# Shaping a minibinder against S-ribosylhomocysteine lyase

This site on bacterial S-ribosylhomocysteine lyase poses a problem of mixed chemistry. A polar, charged loop runs into a helix bearing an exposed phenylalanine, with a proline and more polar groups nearby. A binder has to cover nonpolar surface while offering partners to the polar groups it pulls away from water.

The target sequence: MAKVESFELDHNLVKAPYVRRAGVEEQGEARIEKYDLRFLQPNQDALPTGALHTLEHLLAVNLRDYLTGVIDLSPMGCRTGFYLILWGNHTPEEIRDALTTVLEKHVVAATSVPAVSAKECGNYRDHSLFSAQEYARQVLQQGISSDPFLRK

The starting 92-residue minibinder: QKFLSYDEIYDLLKSALSNLDSEYEYEIVNYAEERIYRYFRNDPYLRRNFRLIDTYLEDIETDDDDDTYAYLKVQILYNGKYYHFYIKIKIR

The predicted pose of the binder on its target:
């Protein structure tokens, strides 16, 4: 079987919510880092599709104000979190702190969803700000760890 | 101890979503989920025993009388088991 990093993580042992460095790629002077932003406990819960989609839009727009080099933010197919890809040198703690701030200041406090027209969005009908905010509050109440195996 | 049947849960969801009024298509799921969540939070049994897993807008149809309907697929987790409901509601 081909080696896929996500398949080597024991999803039953992690304790969501967390930020985890999922990979690093280096070629010459270029460095790209990939982070697992896990909102919900794997195999136990999933974000409703409207909440997932709205969170993607809010996080994609707002994380760029707190983190340099953001390349992409993408939802996981299992709907338990997101992957964040960025240039440069970051730490799980930095990513965790930025994510916490964006959820507090830009998701919970949001009054609208960015990019909800059919032109800007591939499934513009599938959004829920209310549910995105409810899950953001839940994640903030639990606290986001920077270690997938410890709640610190 | 109260156990709700499939039909009782369907009626609950239908009632929660009755008279849902939405001007914009991108707000239908938002308002539907808000109504379902509010209902779950107002009843201690439902808050403890139900989880809304997904609400998906499958279609919007306007009929010859200029009435518009939303077709929703709602997935609930209740007592460890998943339930799927297909709900048609008038939204305009």
């Amino acid at each position: 079987m081909a080696k896929v990093e996500s398949f080597e993580l024991d999803h039953n042992l992690v304790k969501a919510p967390y930020v985890r460095r999922a990979g690093v790629e280096e070629q010459g002077e270029a460095r790209i880092e990939k982070y697992d932003l896990r909102f919900l406990q794997p195999n136990q819960d999933a974000l409703p599709t409207g909440a997932l989609h709205t969170l993607e839009h809010l996080l994609a727009v707002n994380l760029r104000d707190y983190l340099t080099g953001v390349i992409d933010l993408s939802p996981m197919g299992c709907r338990t979190g997101f992957y964040l890809i960025l240039w440069g040198n970051h730490t799980p703690e930095e990513i965790r702190d930025a994510l916490t701030t964006v959820l507090e200041k830009h998701v919970v406090a949001a009054t609208s969803v960015p990019a909800v027209s059919a032109k800007e969005c591939g499934n513009y009908r599938d959004h829920s700000l209310f549910s995105a905010q409810e899950y953001a509050r839940q994640v903030l109440q639990q606290g986001i760890s920077s270690d997938p195996f410890l709640r610190k | 101890q109260k156990f709700l049947s499939y039909d009782e849960i369907y009626d609950l969801l239908k009632s929660a979503l009755s008279n849902l009024d939405s001007e914009y298509e991108y707000e239908i799921v938002n308002y539907a989920e808000e109504r379902i969540y509010r209902y779950f939070r107002n009843d201690p049994y439902l808050r403890r025993n139900f989880r809304l897993i997904d609400t998906y807008l499958e279609d919007i149809e306007t009929d010859d009388d200029d009435d518009t309907y939303a077709y929703l697929k709602v997935q609930i987790l209740y007592n460890g088991k998943y339930y799927h409901f297909y709900i048609k509601i008038k939204i305009r």

Every structure and outcome here comes from prediction, and no binding has been measured.

The binder presents its second helix and first strand to the site. The helix runs from the target's Y124 and R125, past S128 and F130, to E134, while the strand lies near target D45, T49 and N123 to D126. Each trial makes substitutions in the best design so far, called the parent, and is compared with it.

## 1. N30L/E34Q

N30L/E34Q, both in the binder's helix, comes out far behind the starting design in the prediction, with no reliable pose. In the parent, N30 hydrogen-bonds to the backbone of target L129 and F130, and E34 rests against F130. Leucine's side chain cannot make hydrogen bonds, a plausible cause, although glutamine's removal of a charge may also matter.

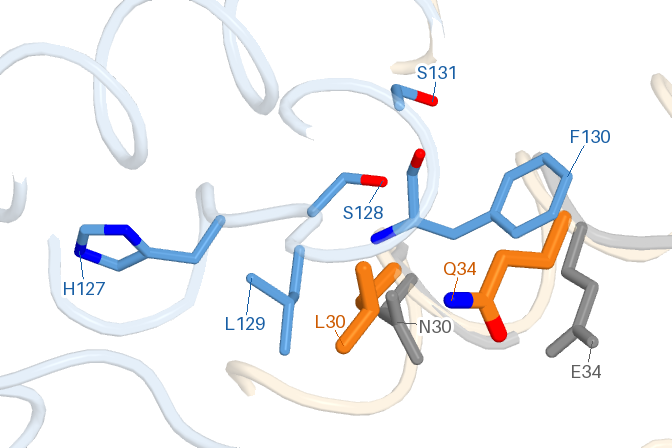
N30L/E34Q laid onto the parent's pose near target H127 to S131, with old side chains gray, new ones orange and target residues blue. Here and below, any dashes link polar atoms that lie close in one sampled model; the text follows the consensus of the predictions, so the two can differ.

## 2. E33F/R38L

The helix substitutions E33F/R38L score above the parent. Binder E33 hydrogen-bonds to target S128 and S131, whereas F33 lies against P48, F130 and S131. R38 has no lasting contact, but L38 reaches F130. Binder N30 and Y37 also gain hydrogen bonds to target S128 and E134, respectively. Covering the proline and phenylalanine with nonpolar groups seems worth more than glutamate's bonds. Both substitutions are carried forward.

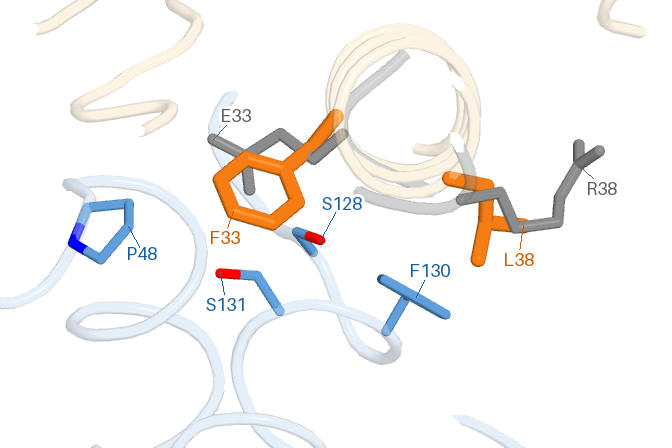
E33F/R38L beside target P48, S128, F130 and S131.

## 3. F33L/L57Q

With F33L in the helix and L57Q in the strand, the design scores far below the parent and has no dependable placement. Leucine offers less surface than the ring that spans target P48 and F130, and glutamine puts a polar group where binder L57 leans on target R125. Either could weaken the packing.

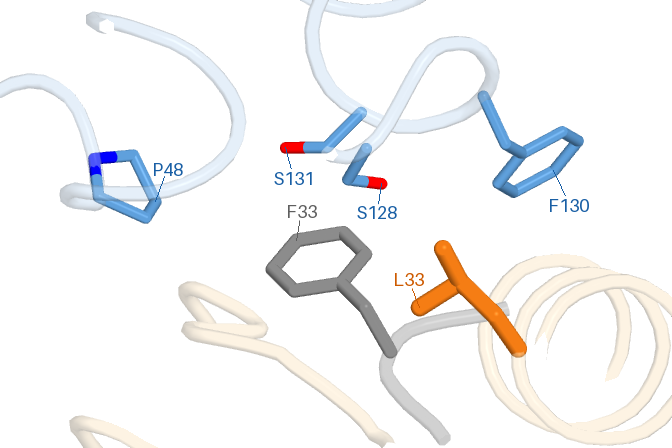
F33L near target P48, S128, F130 and S131.

## 4. N30D

N30D comes out about level with the parent. Like asparagine, aspartate hydrogen-bonds to target S128 and the backbone of L129 and F130. That backbone begins a helix, where free NH groups suit an oxygen acceptor, and both side chains supply one at the same reach. Binder R41 loses its salt bridge to target E134, and the parent stays.

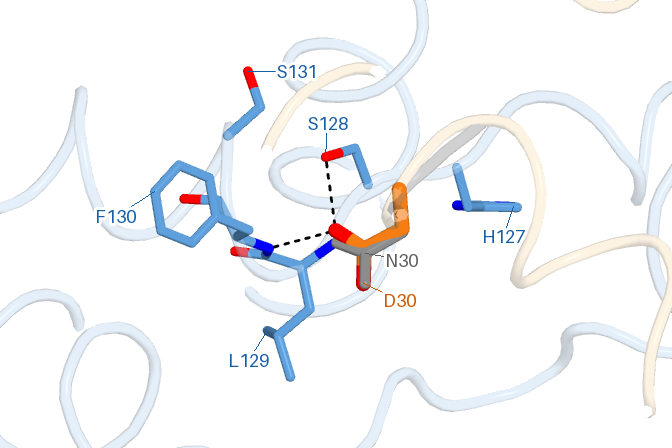
N30D beside target H127 to S131.

## 5. L38M

L38M also scores about the same as the parent, which is retained. Methionine takes over leucine's contact with target F130, suggesting that either nonpolar shape serves here. The bridge from binder R41 to target E134 again disappears without an evident net cost.

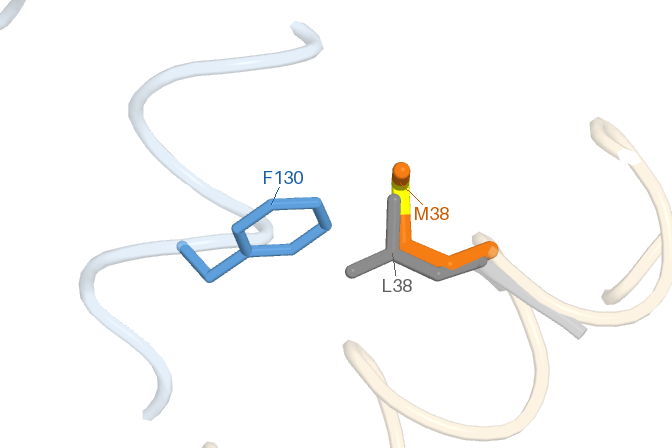
L38M next to target F130.

## 6. Y37M

Y37M, in the helix, comes out behind in the prediction. Binder Y37 lies against target F130 and E134 and hydrogen-bonds to the latter. Methionine keeps only the F130 contact, and neighbouring L38 loses its own contact with that ring. Tyrosine's combination of a flat face and a hydroxyl appears better suited to this boundary between nonpolar and charged surface.

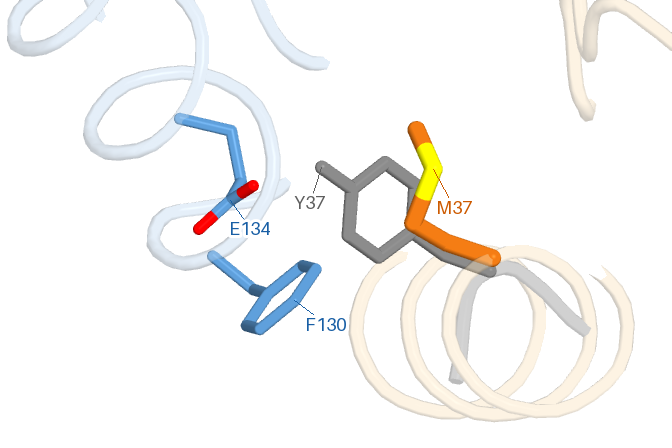
Y37M with target F130 and E134.

## 7. F33E

F33E, which restores the starting glutamate, scores below the parent. The hydrogen bonds to target S128 and S131 return, but position 33 no longer covers P48 and F130. Binder L38 also loses contact with F130, and binder D54 with P48. Because only one residue changes, this shows that F33 contributes in its own right, perhaps partly by seating other side chains.

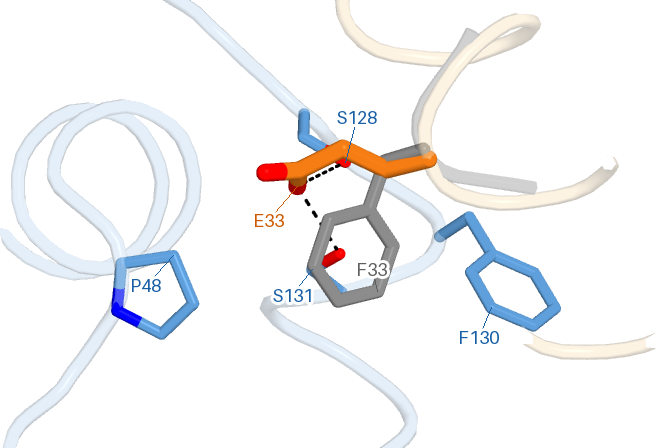
F33E near target P48, S128, F130 and S131.

## 8. Y37L

Y37L falls behind the parent in the prediction. Leucine still touches both target F130 and E134, but cannot hydrogen-bond to E134. Methionine lacks that bond too, so the hydroxyl probably matters, although both substitutions also remove the aromatic ring.

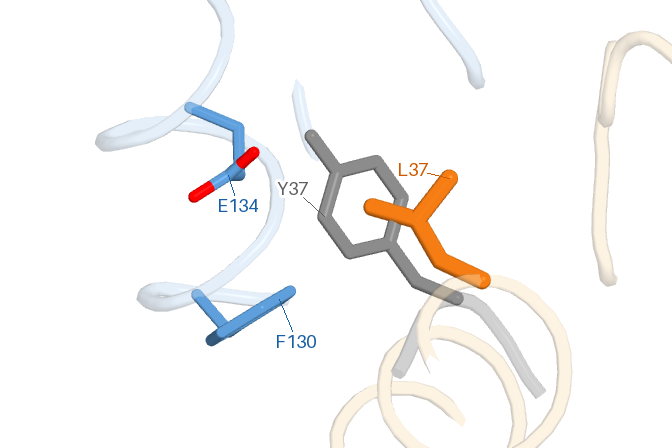
Y37L with target F130 and E134.

## 9. E25D

Shortening a helix side chain with E25D brings the design out ahead in the prediction. Aspartate repeats glutamate's hydrogen bond to target Y124 and its packing and salt bridge with R125, while binder R41 loses its bridge to target E134. These contacts do not explain the gain, though a shorter side chain may give up less freedom on pairing. D25 joins the parent.

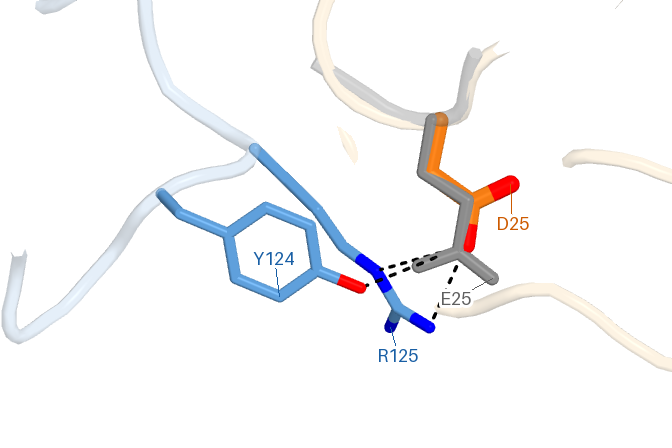
E25D beside target Y124 and R125.

## 10. E34D

The same shortening further along the helix, E34D, scores far below the parent, and no convincing complex is predicted. Binder E34 packs against target F130, presumably through its methylene groups. Aspartate keeps the charge but has one methylene fewer and favors helices less. Either difference could matter, and this result cautions against blaming N30L alone in trial 1.

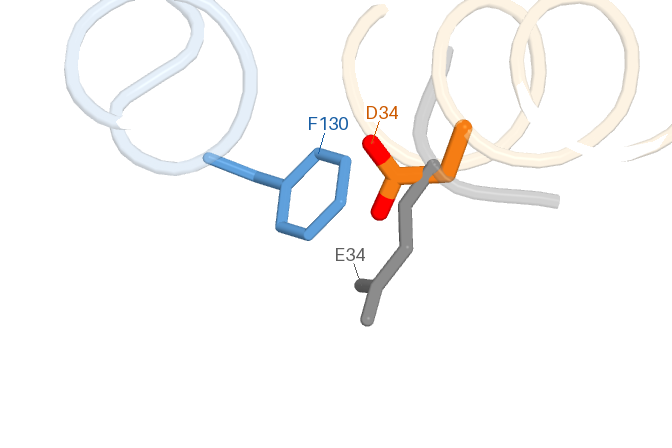
E34D next to target F130.

## 11. D25W/F33W

D25W/F33W puts two tryptophans in the helix and comes out far behind, with its predicted placement uncertain. W25 cannot replace aspartate's salt bridge to target R125, and W33 may be too large for the space F33 fills between target P48, F130 and S131. Their separate effects are unknown.

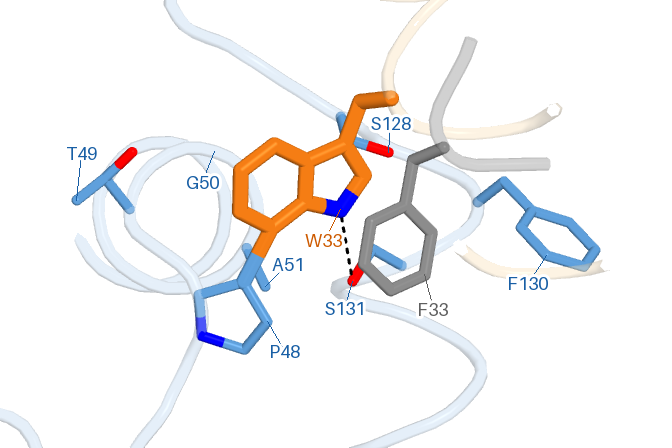
F33W near target P48 to A51, S128, F130 and S131.

## 12. V29Q/Y37E

The helix pair V29Q/Y37E scores far below the parent and yields no trustworthy pose. Binder V29 only grazes the target loop from R125 to H127. Y37E replaces a hydrogen-bond donor to target E134 with a like charge, so repulsion is plausible, but the longer Q29 could also crowd the loop.

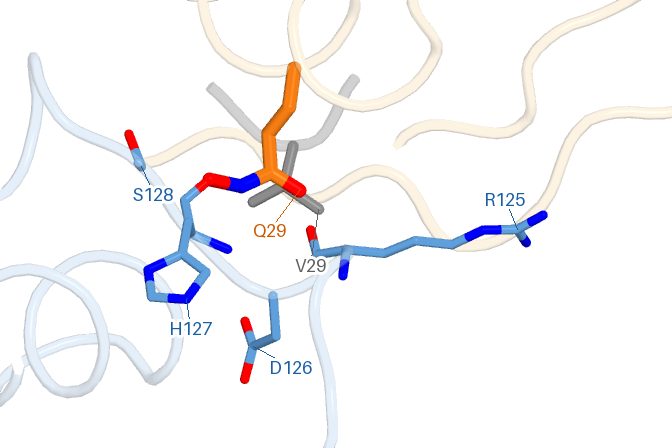
V29Q beside target R125 to S128.

## 13. Y26V/V29A

Y26V/V29A trims two helix side chains and lands far behind in the prediction, again without a settled pose. Binder Y26 rests on target V116 and Y124, a surface that valine may be too short to reach. Alanine also takes bulk from position 29, which could affect the binder's own packing, so the loss cannot be assigned to Y26V alone.

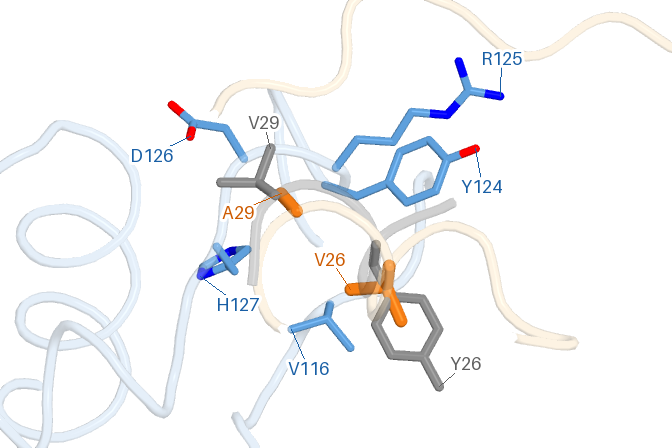
Y26V/V29A near target V116 and Y124 to H127.

## 14. E34W/Y37N

E34W/Y37N scores far below the parent, with no reliable docking arrangement. Both original residues touch target F130. Tryptophan may crowd that ring, while asparagine, though able to hydrogen-bond, lacks tyrosine's face and probably its reach to target E134.

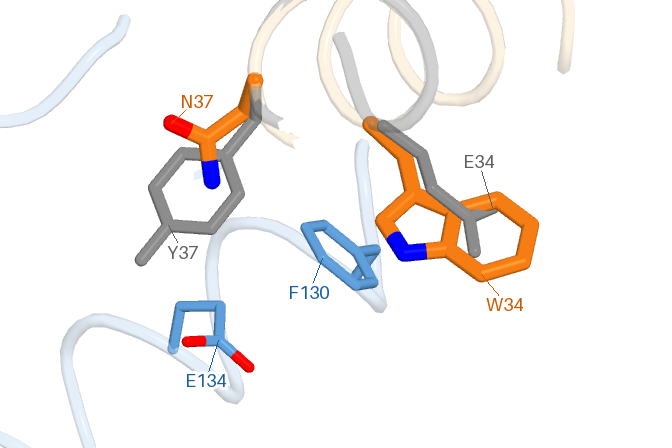
E34W/Y37N laid onto the parent's pose beside target F130 and E134.

## 15. N30D/I53K

N30D, combined with I53K in the strand, comes out ahead in the prediction. D30 preserves the hydrogen bonds to target S128, L129 and F130. Binder I53 only brushes target P48, whereas K53 forms a salt bridge with target D45. Since N30D alone is neutral in an earlier parent, the lysine is the likelier source of the gain, but it is never tried alone. Both are carried forward.

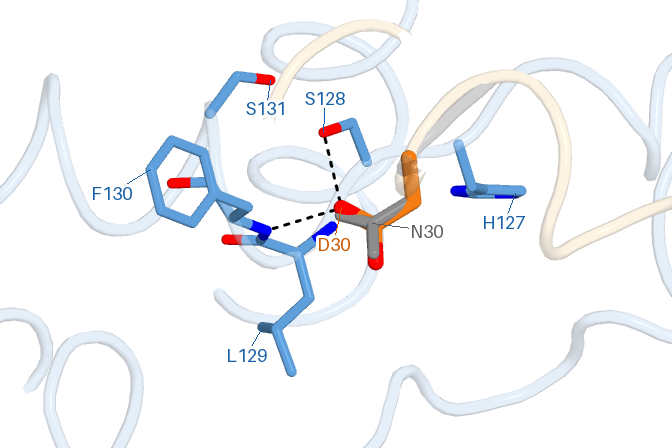
N30D beside target H127 to S131.

## 16. V29P/T55I

V29P/T55I scores below the parent. In the helix, position 29 skims the target loop before and after, though P29 no longer reaches D126 or S128. In the strand, I55 touches target T49 and D126 as lightly as threonine does. These faint contacts explain little, but proline lacks a backbone NH and may distort the helix.

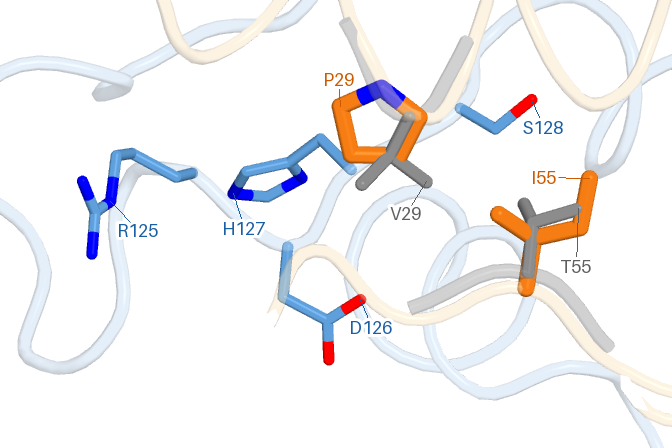
V29P/T55I near target R125 to S128.

## The resulting design

The best design is that of trial 15, carrying E25D/N30D/E33F/R38L/I53K. It scores far above the start, and its interface is predicted with confidence.

Its sequence: QKFLSYDEIYDLLKSALSNLDSEYDYEIVDYAFERIYLYFRNDPYLRRNFRLKDTYLEDIETDDDDDTYAYLKVQILYNGKYYHFYIKIKIR

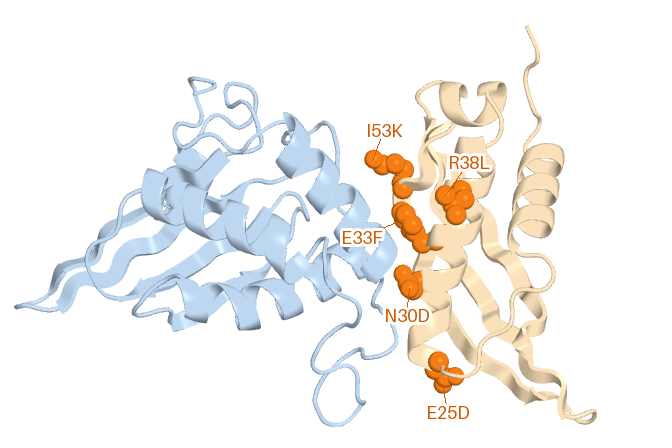
The whole final complex, with the target pale blue, the binder pale orange and side chains that differ from the start as orange spheres.

## What this target wants from a binder

The predictions favor a helix that surrounds target F130. Binder position 33 does best with phenylalanine, which also covers target P48, and position 37 with tyrosine, which also hydrogen-bonds to target E134. Position 34 favors glutamate over the shorter aspartate, while 38 accepts leucine or methionine.

Around this cluster, the models favor matched polar groups: asparagine or aspartate at binder position 30 for the backbone of target L129 and F130, aspartate at 25 for target R125, and probably lysine at 53 for target D45. The bridge from binder R41 to target E134 appears dispensable.

Other contacts persist without being tested singly. Binder Y26 covers target V116, D54 and Y56 hydrogen-bond to target T49 and N123 respectively, and L57 and I60 lie against target R125.

The predictions argue against glutamate at binder position 33, aspartate at 34 and aliphatic replacements for Y37. On the weaker evidence of paired substitutions, they also discourage leucine or tryptophan at 33, tryptophan at 25 or 34, a nonpolar residue at 30, a small one at 26, an acid facing target E134 and proline within the binding helix.